# Side-chain substitutions in a minibinder against Immunity protein 22

The surface of Immunity protein 22 from Clostridium considered here poses a mixed chemical problem. Aspartates and glutamates crowd its helices, interspersed with tyrosines and aliphatic residues, and a stretch of β-strand lies alongside. Any partner must bury some of this surface while compensating the polar groups that it cuts off from water.

Target sequence: MDIKNVLEYLGKNDLTDIEEINEKDGCKVIRFFYDFDKEEMEAARAYSKDECEEEENSDTWYDEYFLPYLNDVAIDNVGEIVEEIMDEFEIEAQFICYDLNKEKYDYLEFVAIFFEEGSHDIEDVLDSLNI

Starting 67-residue binder: MSRKERRRRKLELAAEGRRLYRRATPEEQRRIVEIYARLGVNLIVPPSVPPAWARTRVPGRGIFTRR

Backbone model:
Amino acid sequence: MDIKNVLEYLGKNDLTDIEEINEKDGCKVIRFFYDFDKEEMEAARAYSKDECEEEENSDTWYDEYFLPYLNDVAIDNVGEIVEEIMDEFEIEAQFICYDLNKEKYDYLEFVAIFFEEGSHDIEDVLDSLNI
Amino acid sequence: MSRKERRRRKLELAAEGRRLYRRATPEEQRRIVEIYARLGVNLIVPPSVPPAWARTRVPGRGIFTRR
Repeated sequence: MDIKNVLEYLGKNDLTDIEEINEKDGCKVIRFFYDFDKEEMEAARAYSKDECEEEENSDTWYDEYFLPYLNDVAIDNVGEIVEEIMDEFEIEAQFICYDLNKEKYDYLEFVAIFFEEGSHDIEDVLDSLNI
Repeated sequence: MSRKERRRRKLELAAEGRRLYRRATPEEQRRIVEIYARLGVNLIVPPSVPPAWARTRVPGRGIFTRR
């Protein structure tokens, strides 16, 4: 598996700060970030205004509407890119993200594992690496 | 169409689908979600539930600093 091609594909699809941080049992562990743009922020605010009955910018507004919306947008977009990588390079992948918080939500951190063979679970891999 | 333009269009379609979803019966809601999914659009409707293959970790468990 040539991980440089995977890293390049991630970068040309607007993912940022891309780094291979570890390798274990044939899994390459890659960290990267998804940066939200203006349209995505506007959509998240519009969604939250439409769906949340509580006051705008309340804890409920952030925790149950605004931040989960941004999470889902990022997960869908990253998932699309990762599926393309799996197809193009004939490898398997799994990823997770870290939660946003109401004080810093302009980007979302992701970690993925990429591997050619075997049965792997990203949470087990990351736990074994103390990440 | 660029990936960025496709993402913007998906946001617009999702907003349209949510408006339909809110006025629909539970059976219609299920069908609306299915129709938009076939268009490649994830309707994000409350409660928002990530796909089973997507997972999140608790904030502060990350070990990386943004540059």

Every structure and every statement about binding below came from computation, not from experiment. Each trial applied its substitutions to the best design so far and was compared with that design.

## Trial 1: R7Y

R7, in the binder's first helix, lay against the target's N77. With R7Y made, predicted recognition of the target deteriorated sharply. No reliable pose emerged, so new contacts could not be assigned. Exchanging a flexible cation for a bulky, neutral ring may have suited these acidic surroundings poorly.

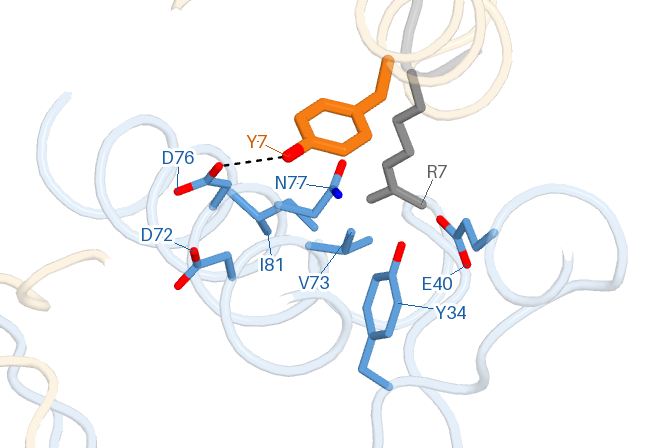
Close-up of R7Y (old side chain gray, new one orange, target residues blue) with the target's Y34, E40, D76 and N77. Dashes in these pictures mark polar contacts in a single prediction; the discussion ignores those that don't recur across predictions.

## Trial 2: R3S+R61I

The binder's R3, in the first helix, formed salt bridges with the target's E80 and E84, hydrogen-bonded to N13 and touched I81. R61, in the second strand, had no lasting contact. When R3S+R61I was tried, modelled binding dropped steeply, and the binder could not be placed with confidence. Serine lacks the reach and charge to replace R3, which is the likelier cause, although both substitutions removed a positive charge.

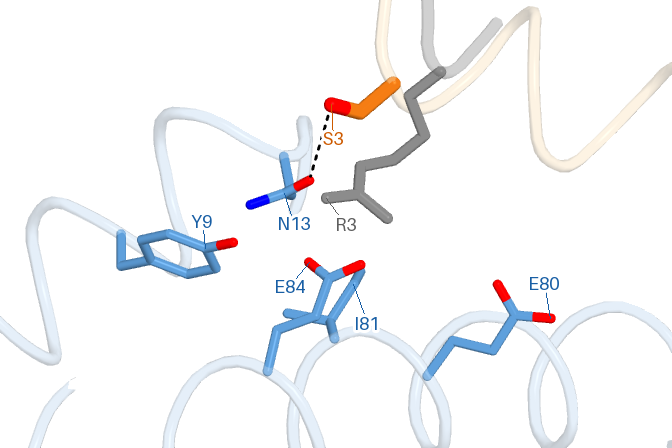
Close-up of R3S with the target's N13, E80, I81 and E84.

## Trial 3: R18Q+R67E

R18, in the binder's first helix, rested on the target's Y47, and the terminal R67 paired with the target's D17. Where R18Q+R67E was introduced, predicted affinity slipped. Q18 still met Y47, but E67 had no stable partner, and the binder's N42 lost its hold on D76. Reversing a charge beside an aspartate plausibly contributed, as may the lower overall positive charge.

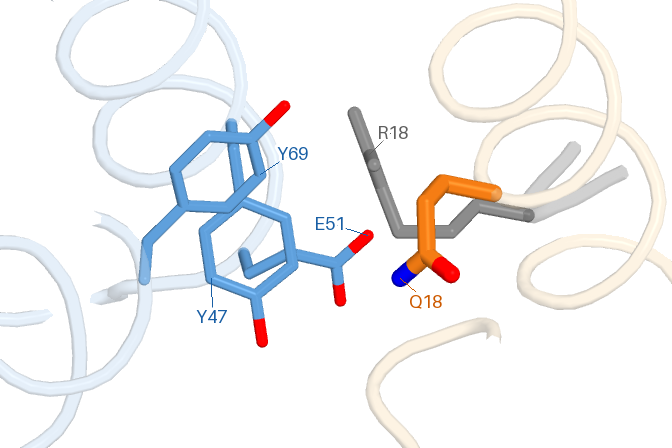
Close-up of R18Q with the target's Y47, E51 and Y69.

## Trial 4: R7L+R55K

Binder R7 touched the target's N77. R55, in the first strand, lay against the target's I96, bridged to E123 and shared a backbone hydrogen bond with C97. With R7L+R55K, computed recognition deteriorated. L7 kept the N77 contact, and K55 kept the backbone bond while moving its salt bridge to D121. Nearby, the binder's W53 left I75 and its T56 lost a hydrogen bond to D99. Either a loosened strand or the missing charge at position 7 could have been responsible.

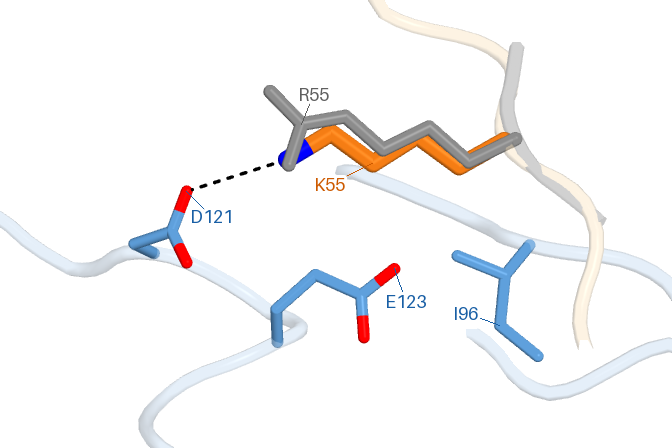
Close-up of R55K with the target's I96, D121 and E123.

## Trial 5: R3K+R7Q+R57A

In the binder's first helix, R3 engaged the target's N13, E80, I81 and E84, while R7 touched N77. In its first strand, R57 bonded to the backbone of C97 and D99, lay against Y98 and L126, and paired with D127. On trying R3K+R7Q+R57A, binding fell heavily in the model, and no dependable pose remained. Weakening helix and strand together may have been too much, but no single substitution could be blamed.

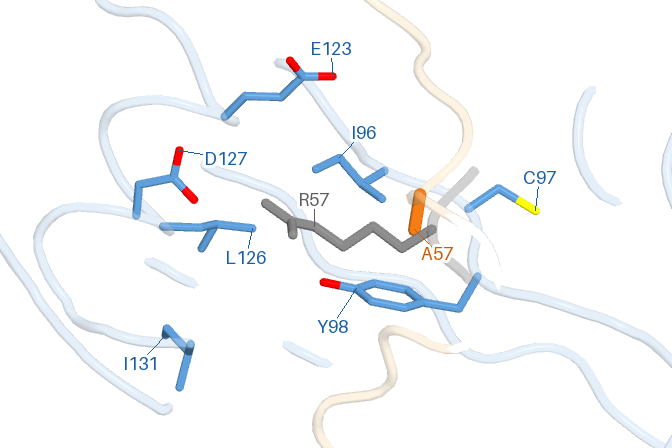
Close-up of R57A with the target's C97, Y98, L126 and D127.

## Trial 6: G62A

G62, in the binder's second strand, made no persistent contact with the target. Where it became alanine, predicted affinity was roughly preserved. The pose shifted: binder A62 and F64 formed backbone hydrogen bonds with the target's C97 and F95, while binder R55 left I96 and S48 lost its bond to D72. One strand arrangement had apparently been traded for another of similar value, and the substitution was not retained.

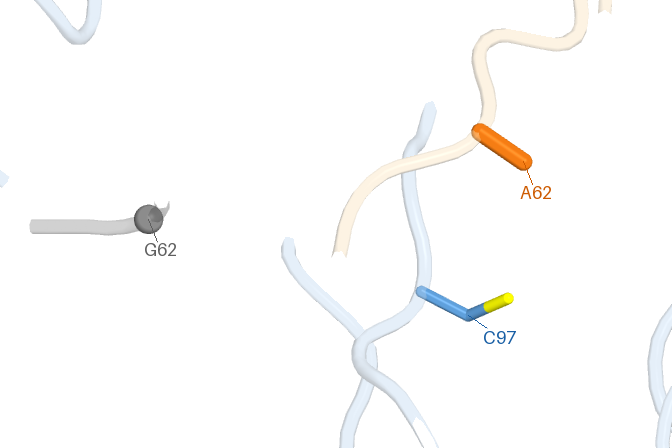
Close-up of G62A with the target's C97, the earlier binder laid onto the new pose.

## Trial 7: L11A+S48P+R57Y

L11, in the binder's first helix, covered the target's E39, E40 and A43. The loop residue S48 hydrogen-bonded to D72, and R57 ran along C97 to D99 and paired with D127. With L11A+S48P+R57Y, predicted recognition continued essentially unaltered.

A11 reached only E39, and P48 merely grazed the target. In a shifted pose, however, Y57 lay against G79 and F95 and hydrogen-bonded to E83 and the F95 backbone, while binder R7 found Y34 and the D35 backbone. These gains probably offset the losses, suggesting that arginine was dispensable at position 57. The starting design remained the best design so far.

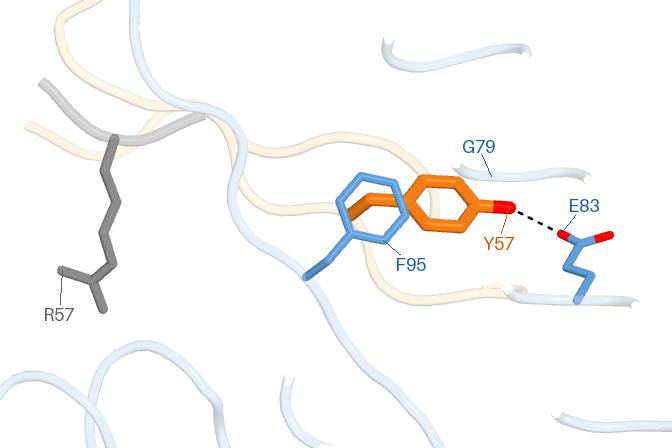
Close-up of R57Y with the target's G79, E83 and F95, the earlier binder laid onto the new pose.

## Trial 8: R6M+I44T+R55Q

R6, in the binder's first helix, paired with the target's E80. The loop residue I44 sat among Y47, Y69 and D72, and R55 engaged I96, C97 and E123. When R6M+I44T+R55Q was tried, modelled binding dropped greatly, leaving no credible pose. The combination removed charges that had met glutamates and put a smaller, polar group against tyrosine rings, any of which might have mattered.

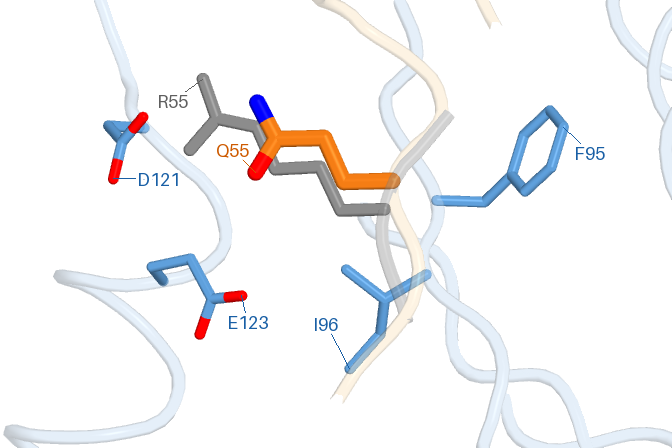
Close-up of R55Q with the target's F95, I96, D121 and E123.

## Trial 9: V45I

V45, in the same binder loop as I44, only brushed the target's Y47. Where V45I was made, predicted affinity climbed. I45 remained just as peripheral, but the backbone of its neighbour I44 gained a hydrogen bond to Y47, while binder N42 lost its close packing with D76. The larger side chain may have acted indirectly, by adjusting the loop. This variant became the best design so far.

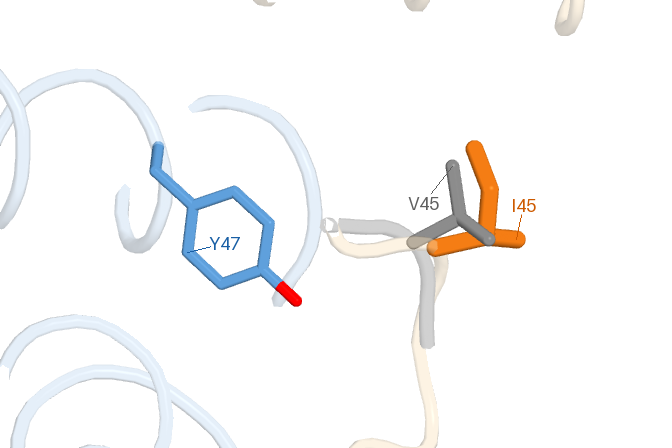
Close-up of V45I with the target's Y47.

## Trial 10: L11I+G62E

Binder L11 now touched the target's E40 and A43, and G62 still had no regular partner. With L11I+G62E, computed recognition improved, and both substitutions were carried forward.

The pose shifted, with I11 touching only E40 and the E62 backbone bonding to the target's C97. Binder K10 gained a salt bridge to D76 and R7 a hydrogen bond to the N13 backbone, while I44 left Y47. Alanine at position 62 had made the same C97 bond without benefit, so that bond alone seemed insufficient to explain the gain, which could not be assigned to either substitution.

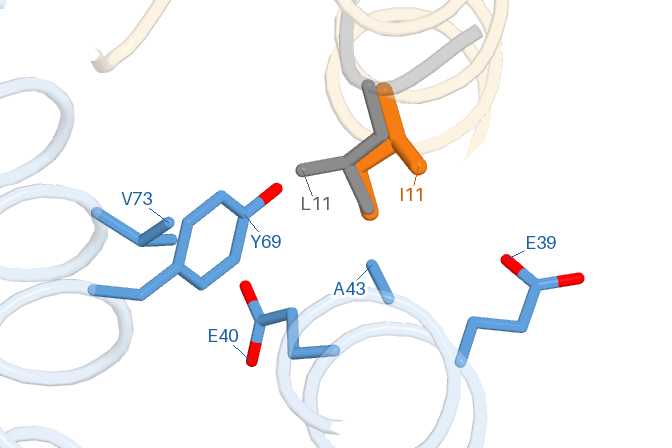
Close-up of L11I with the target's E39, E40 and A43.

## Trial 11: R30E+I44Y

R30, in the binder's second helix, had no sustained target contact, whereas I44 now nestled among the target's Y69, D72, V73 and D76. On trying R30E+I44Y, binding dropped in the model. E30 stayed out of contact. Y44 kept those neighbours and added hydrogen bonds to D76 and, through its backbone, Y47, but binder P46 left Y47 and N42 no longer lay against D76. The ring may have displaced the surrounding loop, and the charge reversal may also have counted against an acidic target.

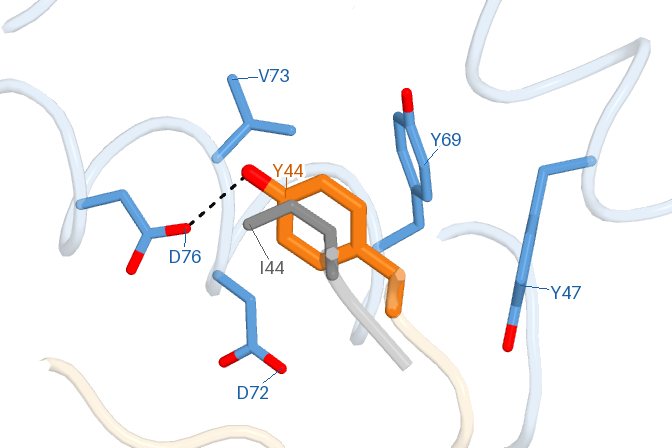
Close-up of I44Y with the target's Y47, Y69, D72, V73 and D76.

## Trial 12: R38E+I44Y

R38, also in the binder's second helix, had no consistent contact, and I44 occupied the target patch formed by Y69, D72, V73 and D76. Where R38E+I44Y was introduced, predicted affinity fell sharply. E38 found no partner, Y44 touched only Y47, and binder N42 lost its hydrogen bond to D76. Since tyrosine had stayed on the patch in the previous trial, an acid at position 38 appeared more disruptive than one at 30, perhaps through longer-range repulsion.

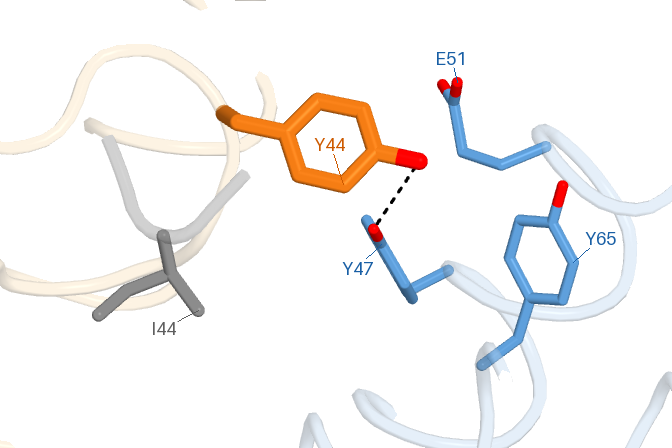
Close-up of I44Y with the target's Y47, E51 and Y65, the earlier binder laid onto the new pose.

## Trial 13: I11L+I44Y

Binder I11 touched the target's E40, and I44 lay against Y69, D72, V73 and D76. With I11L+I44Y, predicted recognition deteriorated. L11 regained A43, and Y44 again hydrogen-bonded to D76 and Y47, but binder P46 left Y47 and K10 lost its salt bridge to D76. Tyrosine had now accompanied a decline with each partner substitution, here without any charge reversal, which suggested that its bulk cost more than its hydrogen bonds returned.

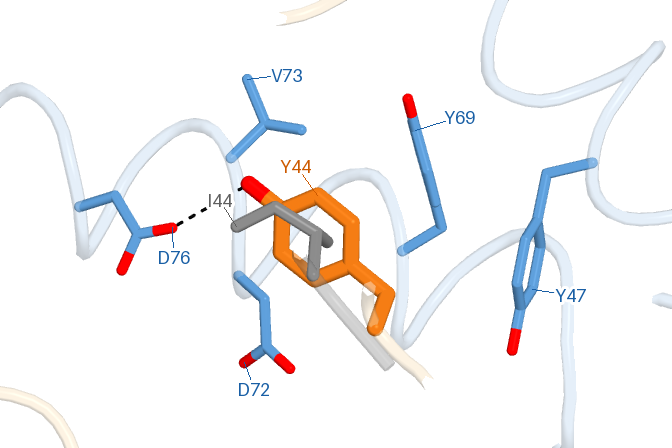
Close-up of I44Y with the target's Y47, Y69, D72, V73 and D76.

## Trial 14: A52P

A52, in the binder loop just before the first strand, rested against the target's E83. When A52P was tried, modelled binding declined. P52 retained that contact, yet binder N42 lost D76 and R7 lost the N13 backbone. The local contacts did not explain the result, though proline's restricted backbone may have strained the loop.

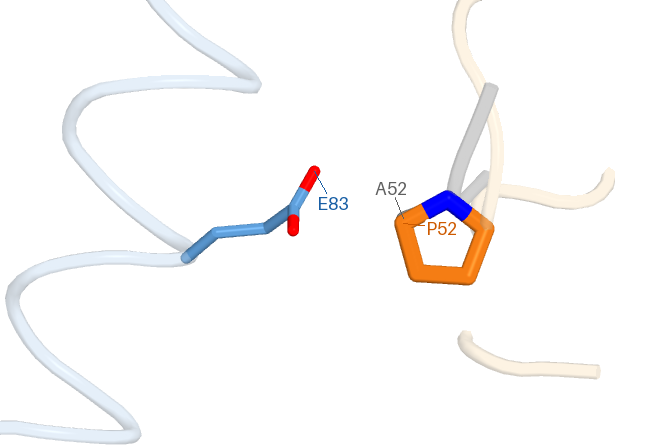
Close-up of A52P with the target's E83.

## Trial 15: P50L+I63K

The binder's loop residue P50 touched the target's I75, and I63, in the second strand, lay along E123. Where P50L+I63K was made, predicted affinity fell a long way. The pose moved, L50 lost steady contact, and K63 paired with D121 and touched I122. Binder R18 gained a salt bridge to E51, but K10 lost its own to D76. The new ion pairs apparently did not compensate for the altered loop and strand.

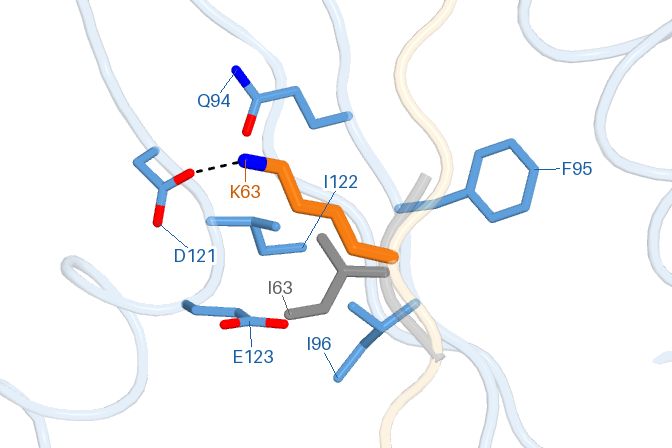
Close-up of I63K with the target's D121, I122 and E123.

## Trial 16: S2T+K4H+I11L

S2, near the binder's amino terminus, had no stable contact. In the first helix, K4 touched the target's D14 and I11 touched E40. With S2T+K4H+I11L, predicted recognition improved, giving a new best design so far.

T2 remained free, the H4 backbone hydrogen-bonded to D14, and L11 spread across E39, E40 and A43. Binder R7 left N13 and N77 to hydrogen-bond with Y34 and the D35 backbone. The helix seemed to have seated more favorably, although no substitution was tested alone.

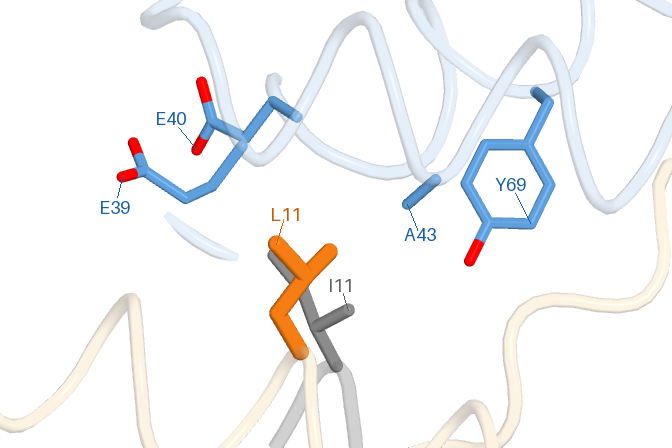
Close-up of I11L with the target's E39, E40, A43 and Y69.

## Trial 17: I44V

Binder I44 still sat against the target's Y69, D72, V73 and D76. When I44V was tried, binding dropped steeply in the model. V44 held no lasting contact, and distant binder residues R3 and H4 both let go of D14. Removing a single methylene group had a large effect, suggesting that isoleucine's reach helped to position the whole binder.

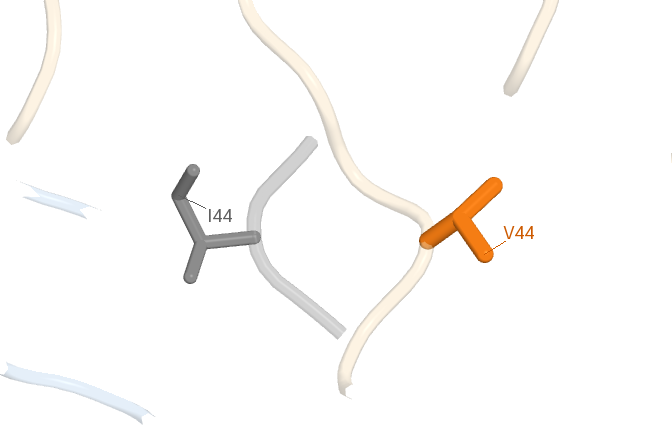
Close-up of I44V, the earlier binder laid onto the new pose, with no target residues drawn.

## The resulting design

The best design overall came from trial 16 and differed from the start by S2T+K4H+V45I+G62E, position 11 having returned to leucine. It was predicted to bind far better than the starting design, and its interface was modelled with confidence.

Final sequence: MTRHERRRRKLELAAEGRRLYRRATPEEQRRIVEIYARLGVNLIIPPSVPPAWARTRVPGREIFTRR

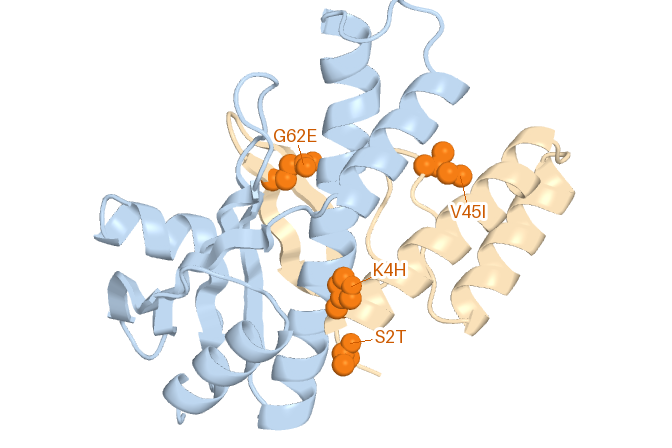
The whole final complex, with the target pale blue, the binder pale orange and the side chains that differ from the start as orange spheres.

## What the predictions favored

The predictions favored a first helix rich in long, positive side chains. In the final model, binder R3, R6 and K10 converged on the target's E80, with R3 also reaching E84 and K10 reaching D76. R7 and R8 met the acids D37, E39 and E40, while R18 and R22 engaged D50 and E51. Leucine at position 11 covered A43 and its neighbours, though smaller or branched residues were accommodated in some combinations.

In the central loop, the models preferred isoleucine at position 44, against the target's Y69 and V73, and isoleucine over valine at 45. They also favored keeping A52 and, less certainly, P50. Beyond the loop, binder W53 and F64 supplied aromatic packing around the target's F95, and the second strand paired with the F95 and C97 backbone, a role that called for no particular side chain at position 62.

The clearest changes to avoid were tyrosine at 7, valine at 44 and proline at 52, each unfavorable on its own. Combined substitutions also argued against tyrosine at 44, replacing R3, and turning arginines into glutamates, even away from the interface. Added hydrogen bonds or salt bridges did not reliably improve predicted binding when the surrounding packing was disturbed.